# Reading a nanobody interface with a Pseudomonas DUF3630 protein

The target, a DUF3630 family protein from Pseudomonas: MGPDDVDILACLLIDDGGGPFVETILWLDEGLNRLIAVRREDEVSTEWARDAWATHISKSGVKIYSLYDEDFSITISLDDFERALRGWKDFLLSL

The starting binder, a nanobody: EVQVVESGGGLVQPGGSLRLSCAASGFPSGTGIMIWGWYRQAPGNQHERVAIIARGGKTNYPDSVKGRFTISRDNAKNTGYLQMNSLKSEDTAVYYCAAVVFLNDLNPYWGQGTQVTVSS

Folding the sequences together gives this model.
Amino acid sequence: MGPDDVDILACLLIDDGGGPFVETILWLDEGLNRLIAVRREDEVSTEWARDAWATHISKSGVKIYSLYDEDFSITISLDDFERALRGWKDFLLSL
Amino acid sequence: EVQVVESGGGLVQPGGSLRLSCAASGFPSGTGIMIWGWYRQAPGNQHERVAIIARGGKTNYPDSVKGRFTISRDNAKNTGYLQMNSLKSEDTAVYYCAAVVFLNDLNPYWGQGTQVTVSS
């Protein structure tokens, strides 16, 4: 991932809408469940949205985009997306 | 050898200000800090998020500190900062800094914590 890719991924990870910690963890788990559903071909594609950032998840990749400017986006692998969500969840739980 | 080191804690009167710093070193060349985060814990309480900043400058604060605390970063120095203004007794806690990088996985590194005490 290049520098811009890392920056957009960071924006997605921190974009919790100000919600309680428990709700943030549950929503990260929902993102992981939606990714798993796409990997298992239970879904062709799906969406997972935060407060200002959203993702389109398909077998070809995860597009992360701004809800205010959808051309401001990146696409990362399913593996990188999964590692990021799991790592962020683990980080939050280590608190 | 990855190190994350906090500084700037101390005793201050209500209404006062403190600036916390967090310096990171020992990362592979070309690895930038993806996210700086500040968290705090008062005795007997759960950890509370205080401030987060992404590399591009996007920030996130809970309502309890919004308008009073400002997170910033100096990417050239691998340093994160937390400016704390209008301090209240409720802000008394140990403040922890985290530096988060993405290599193959998302890897967080924690500082040792620095005590902030707001007391008249």

The site is largely helical. The target offers a nonpolar surface including Val6, Leu9, Ala10, Leu13, Ile14, Trp88 and Phe91, along with the charged Asp7, Asp16, Asp80 and Arg83.

Every structure and binding outcome here comes from computational prediction rather than measurement. Numbering is sequential along each chain, without an antibody scheme. Swapped residues always belong to the binder, and the residues they touch to the target. Each mutant is built on the best design so far, the baseline, and compared with it.

## Phenylalanine in place of Arg55

Problem: Arg55, in CDR2, only grazes the target's Pro3 and Asp7. What does phenylalanine here do to binding?

Solution: It greatly impairs predicted binding. No reliable pose emerges, so the cause is unclear, although losing a positive charge near Asp7 may contribute.

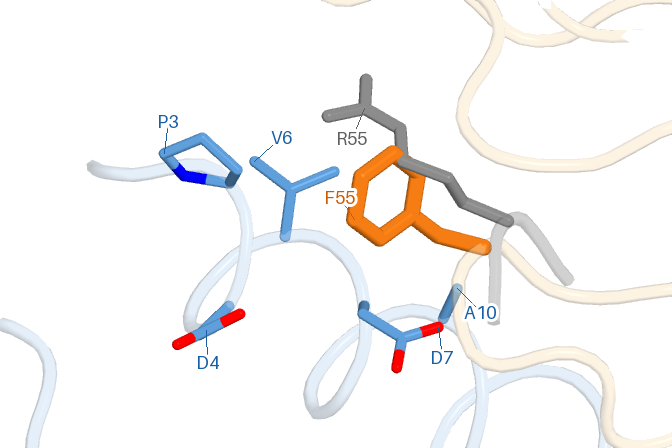
Phenylalanine in place of Arg55 near Pro3 and Asp7, with the old side chain gray, the new one orange and target residues blue. Throughout, dashed lines are the polar contacts of just the one model drawn; only those that persist from model to model count as bonds in the text.

## Leucine in place of Ile35

Problem: Ile35, in CDR1, rests against Ala10, Leu13, Ile14 and Trp88. Is leucine an upgrade?

Solution: No, a large predicted downgrade, with no dependable placement on the target. The two residues are isomers, which suggests that this patch is sensitive to where a side chain branches.

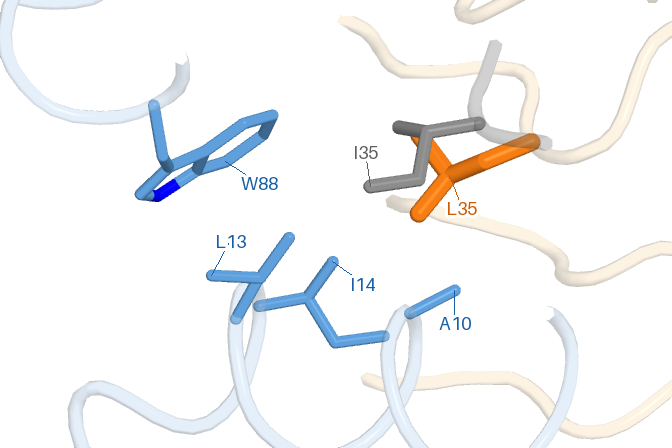
Leucine in place of Ile35, with the target's Ala10, Leu13, Ile14 and Trp88.

## Valine in place of Arg55

Problem: Arg55 lies just within reach of Pro3 and Asp7. Does the smaller valine weaken binding?

Solution: Yes, it is predicted to, severely. The pose is uncertain, but valine may be too short and nonpolar to offer Asp7 anything.

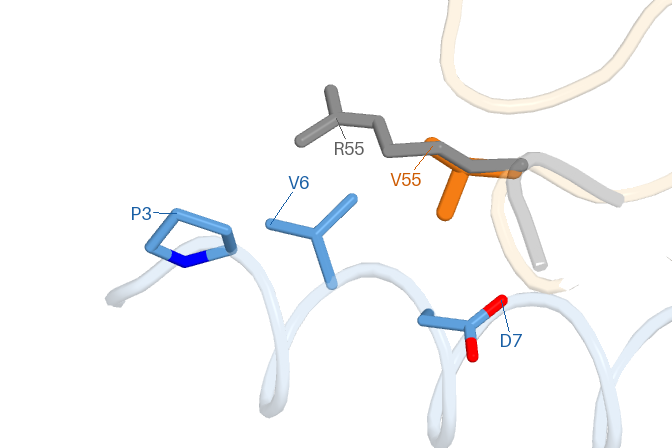
Valine in place of Arg55, beside the target's Pro3, Val6 and Asp7.

## Methionine in place of Ile52, lysine in place of Gly56, isoleucine in place of Asn104

Problem: In CDR2, Ile52 lies against Ile14 and Trp88, and Gly56 brushes Asp7. Asn104, in CDR3, skims Arg83. What is the binding outcome of these swaps?

Solution: A steep predicted reduction, without a trustworthy pose. Flexible methionine may fit the nonpolar patch less well, but any of the three could be responsible.

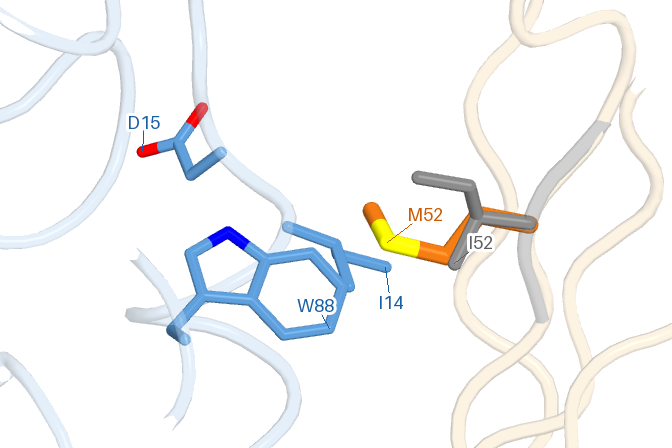
Methionine in place of Ile52, near the target's Ile14, Asp15 and Trp88.

## Tyrosine in place of Arg55, aspartate in place of Asn60, arginine in place of Phe102

Problem: Arg55 grazes Pro3 and Asp7, while Asn60, also in CDR2, hydrogen-bonds to Asp16 and the Ile14 backbone. Phe102, in CDR3, contacts Met1, Asp80, Arg83 and Ala84. Is binding preserved in this mutant?

Solution: No, predicted binding is sharply reduced and the pose is unresolved. Aspartate may repel Asp16, and arginine may lose the ring's packing, but the three effects cannot be separated.

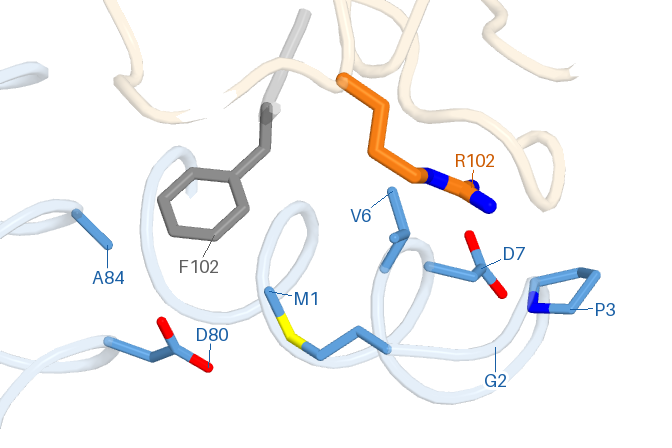
Arginine in place of Phe102, near the target's Met1, Asp80 and Ala84.

## Aspartate in place of Gly56

Problem: Gly56 makes only glancing contact with Asp7. What does aspartate here do to binding?

Solution: It impairs predicted binding. There is no firm pose to inspect, though repulsion between neighbouring carboxylates is a plausible cause.

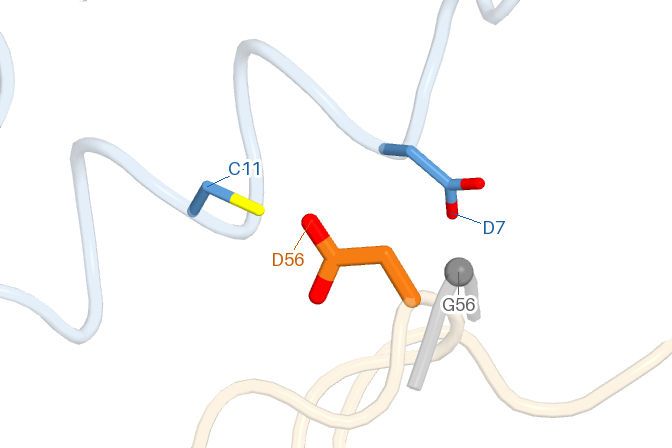
Aspartate in place of Gly56, beside the target's Asp7 and Cys11.

## Asparagine in place of Lys58, alanine in place of Pro108

Problem: Lys58, in CDR2, leans on Ile14, and Pro108, in CDR3, on Phe91. Is this pair of swaps an upgrade?

Solution: Yes, a predicted upgrade, and both enter the baseline. Asn58 meets Cys11, Ala108 keeps the Phe91 contact, and the binder's Phe102 gains Leu9. The loops may settle more comfortably, though neither swap can be credited alone.

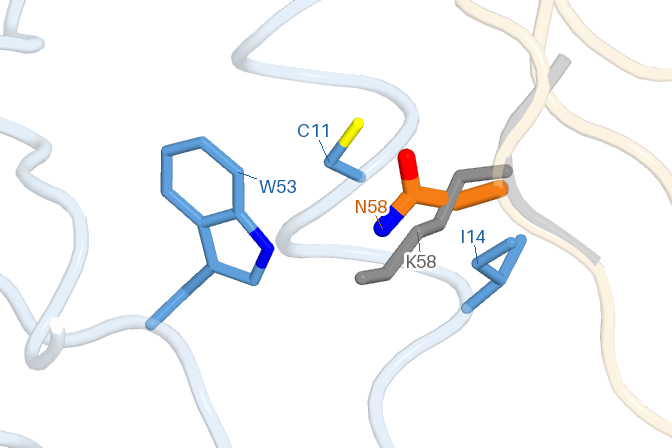
Asparagine in place of Lys58, with the target's Cys11, Ile14 and Trp53.

## Leucine in place of Asn58, tyrosines in place of Phe102 and Asn104

Problem: Asn58 touches Cys11, and Asn104 skims Arg83. Phe102 sits among Met1, Leu9, Asp80, Arg83 and Ala84. Do these swaps weaken binding?

Solution: Yes, in the prediction they do. Leu58 reaches Cys11 and Ile14, and the Tyr104 backbone hydrogen-bonds to Arg83. Tyr102 hydrogen-bonds to the side chain and backbone of Asp80 but packs only against Met1. The new bonds may not repay the lost packing.

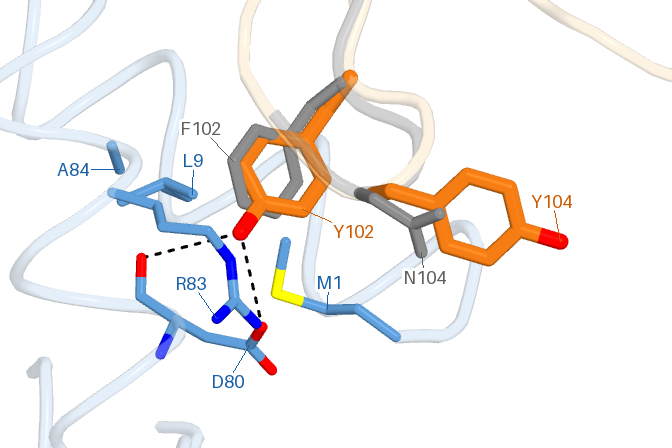
Tyrosines in place of Phe102 and Asn104, near the target's Met1, Asp80 and Arg83.

## Isoleucines in place of Gly32 and Val100

Problem: Gly32, in CDR1, has no consistent target contact, and Val100, in CDR3, touches Phe91. What is the binding outcome of enlarging both?

Solution: A predicted improvement, and both swaps carry forward. Ile32 covers Pro3 and Val6, and Ile100 spans Trp88 and Phe91, although the binder's Ala98 loses Phe91. Together they probably bury more nonpolar surface.

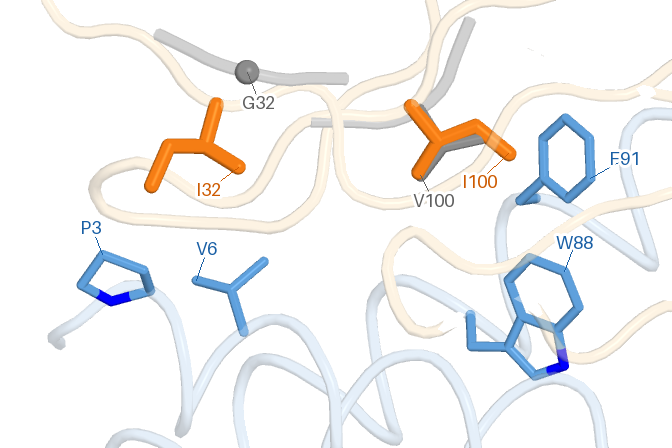
Isoleucines in place of Gly32 and Val100, with the target's Pro3, Val6, Trp88 and Phe91.

## Tyrosine in place of Met34, phenylalanine in place of Ala54

Problem: Met34, in CDR1, nestles among Val6, Leu9, Ala10 and Leu13. Ala54, in CDR2, meets Ala10 and Cys11. Is binding preserved with rings at both positions?

Solution: No, it is predicted to fall steeply, and no convincing pose remains. One or both rings may be too bulky so close to the helix.

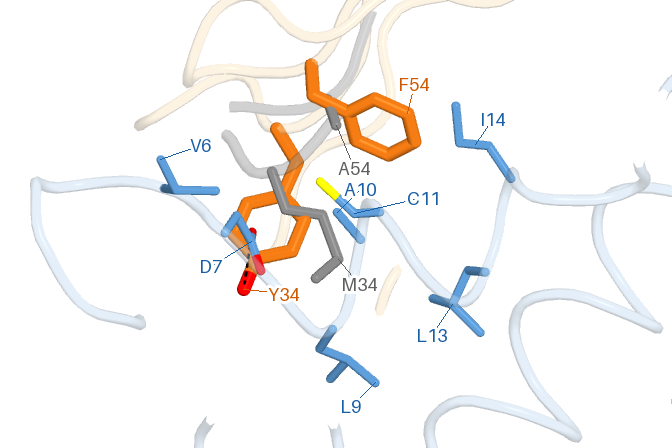
Tyrosine in place of Met34 and phenylalanine in place of Ala54, near the target's Val6, Ala10, Cys11 and Leu13.

## Tyrosine in place of Arg55

Problem: In the current baseline, Arg55 lies against Asp7 and forms a salt bridge with it. What does tyrosine do to binding?

Solution: It greatly impairs predicted binding, leaving the pose in doubt. Tyrosine cannot form the salt bridge, and in this baseline apparently nothing compensates.

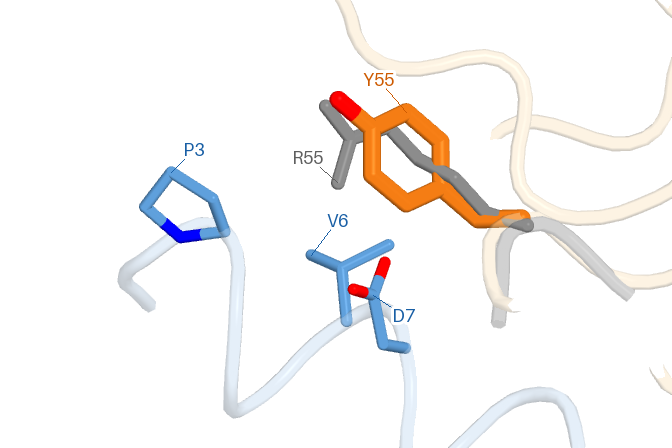
Tyrosine in place of Arg55, beside the target's Pro3, Val6 and Asp7.

## Threonine in place of Met34, serine in place of Asn60

Problem: Met34 contacts Val6, Leu9, Ala10 and Leu13, while Asn60 hydrogen-bonds to Asp16 and the Ile14 backbone. Are these shorter side chains an upgrade?

Solution: No, a large predicted downgrade. Thr34 merely brushes Val6 and Ala10, and Ser60 keeps only the Asp16 bond. Elsewhere in the binder, Ile32 loses Val6, and Phe102 trades Asp80 and Arg83 for Val6. Ile52 gains Trp88 and Asp105 forms a salt bridge with Arg83, but these seem too little to offset the lost reach.

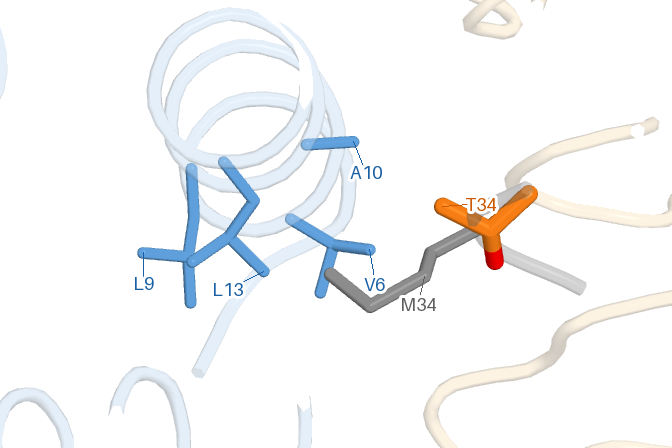
Threonine in place of Met34, with the target's Val6, Leu9, Ala10 and Leu13.

## Methionine in place of Trp36, alanine in place of Gly56, threonine in place of Leu103

Problem: Trp36, in CDR1, and Leu103, in CDR3, make no lasting target contact, and Gly56 brushes Asp7. Do these swaps weaken binding?

Solution: No, they strengthen predicted binding, and all three join the baseline. Ala56 packs against Asp7, while Met36 and Thr103 still lack steady contacts. The binder's His47 gains Leu95 and Ala98 regains Phe91, though Ala54 loses Cys11. The benefit could come from the added methyl group, altered loop shape, or both.

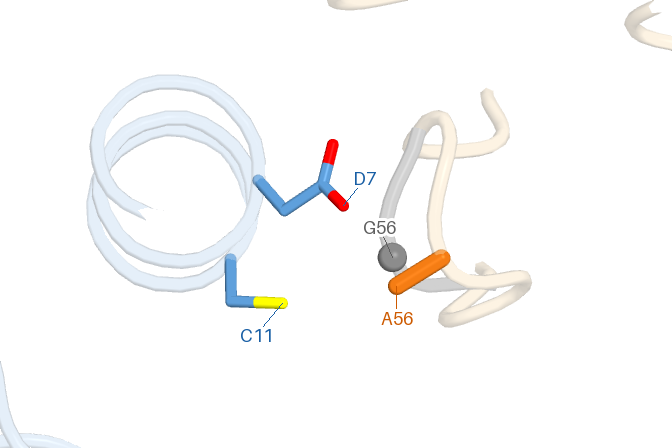
Alanine in place of Gly56, beside the target's Asp7 and Cys11.

## Aspartate in place of Phe102

Problem: Phe102 still touches Met1, Leu9, Asp80, Arg83 and Ala84. What is the binding outcome of aspartate here?

Solution: A large predicted reduction. Asp102 touches only Val6, and although the binder's Leu106 gains Ala84, Met34 loses Leu13. A small carboxylate probably cannot fill the ring's space, and it may repel Asp80.

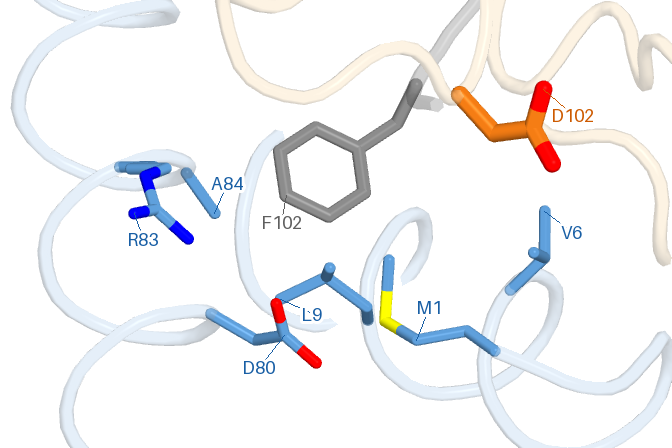
Aspartate in place of Phe102, near the target's Val6, Leu9, Asp80 and Arg83.

## Valine in place of Met34, threonine in place of Ile100

Problem: Met34 reaches Val6, Leu9, Ala10 and Leu13, and Ile100 rests on Trp88 and Phe91. Is binding preserved in this mutant?

Solution: No, predicted binding is much reduced. Val34 keeps only Val6, and Thr100 scarcely reaches Phe91. The binder's Ile32 also loses Val6, and Phe102 loses Asp80 and Arg83. Shrinking two hydrophobic anchors together likely loosens the surrounding interface.

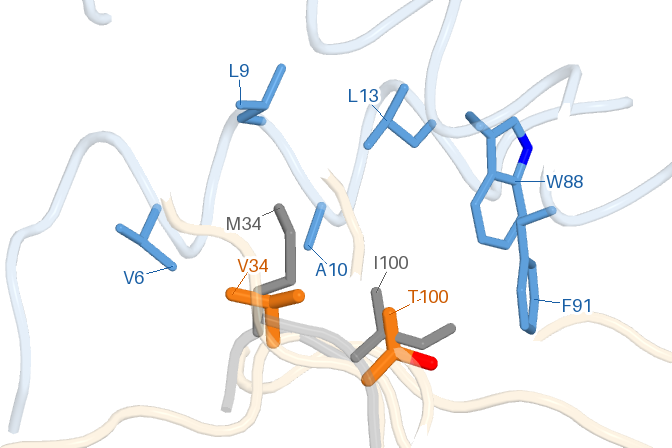
Valine in place of Met34 and threonine in place of Ile100, near the target's Val6, Leu13, Trp88 and Phe91.

## Tyrosine in place of Arg55

Problem: Arg55 still lies against Asp7 in a salt bridge. What does tyrosine do to binding in the present baseline?

Solution: It enhances predicted binding, and the swap is kept. Tyr55 packs against Pro3 and Asp7, and the backbones of both Tyr55 and Ala56 hydrogen-bond to Asp7. The same swap fares badly before the binder acquires Met36, Ala56 and Thr103, so context matters. Neighbouring Ala56 may help orient the loop, but no mutant isolates its role.

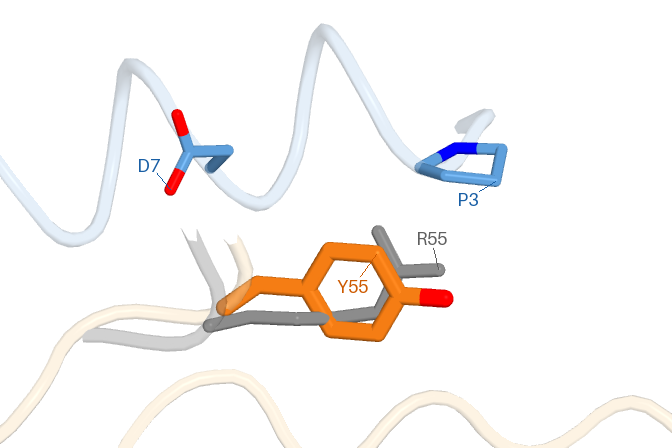
Tyrosine in place of Arg55, with the target's Pro3 and Asp7.

## The resulting design

This last mutant is the best overall, with predicted binding far better than the starting nanobody's.

Its sequence: EVQVVESGGGLVQPGGSLRLSCAASGFPSGTIIMIMGWYRQAPGNQHERVAIIAYAGNTNYPDSVKGRFTISRDNAKNTGYLQMNSLKSEDTAVYYCAAIVFTNDLNAYWGQGTQVTVSS

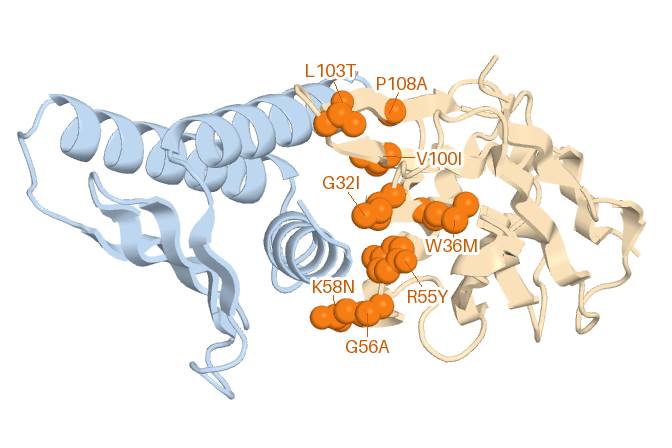
The whole complex, with the target pale blue, the binder pale orange and side chains that differ from the start as orange spheres.

## What does this target want from a binder?

The predictions favor closely fitted hydrophobic side chains. The binder's Met34 and Ile35 cover the target helix around Ala10 and Leu13, with Ile32 extending that cover to Pro3. Ile52 and Ile100 meet Trp88, and Phe102 spans Leu9 and Ala84. The framework's Tyr39 and Trp110, never varied, rest on Phe91 and Leu95.

At the target's acidic residues, the favored design pairs Arg49 and Asn60 with Asp16 and offers Asp7 backbone hydrogen bonds from Tyr55 and Ala56. That tyrosine is favored only alongside Met36, Ala56 and Thr103; without them, arginine does better. Asn58 and Ala108 are favored as a pair.

The predictions argue against leucine at binder position 35 and aspartate at 56 or 102. With less certainty, because the swaps come in groups, they also discourage shorter or bulkier residues at 34, a ring at 54, replacing Asn60, and more polar side chains at 100 or 102.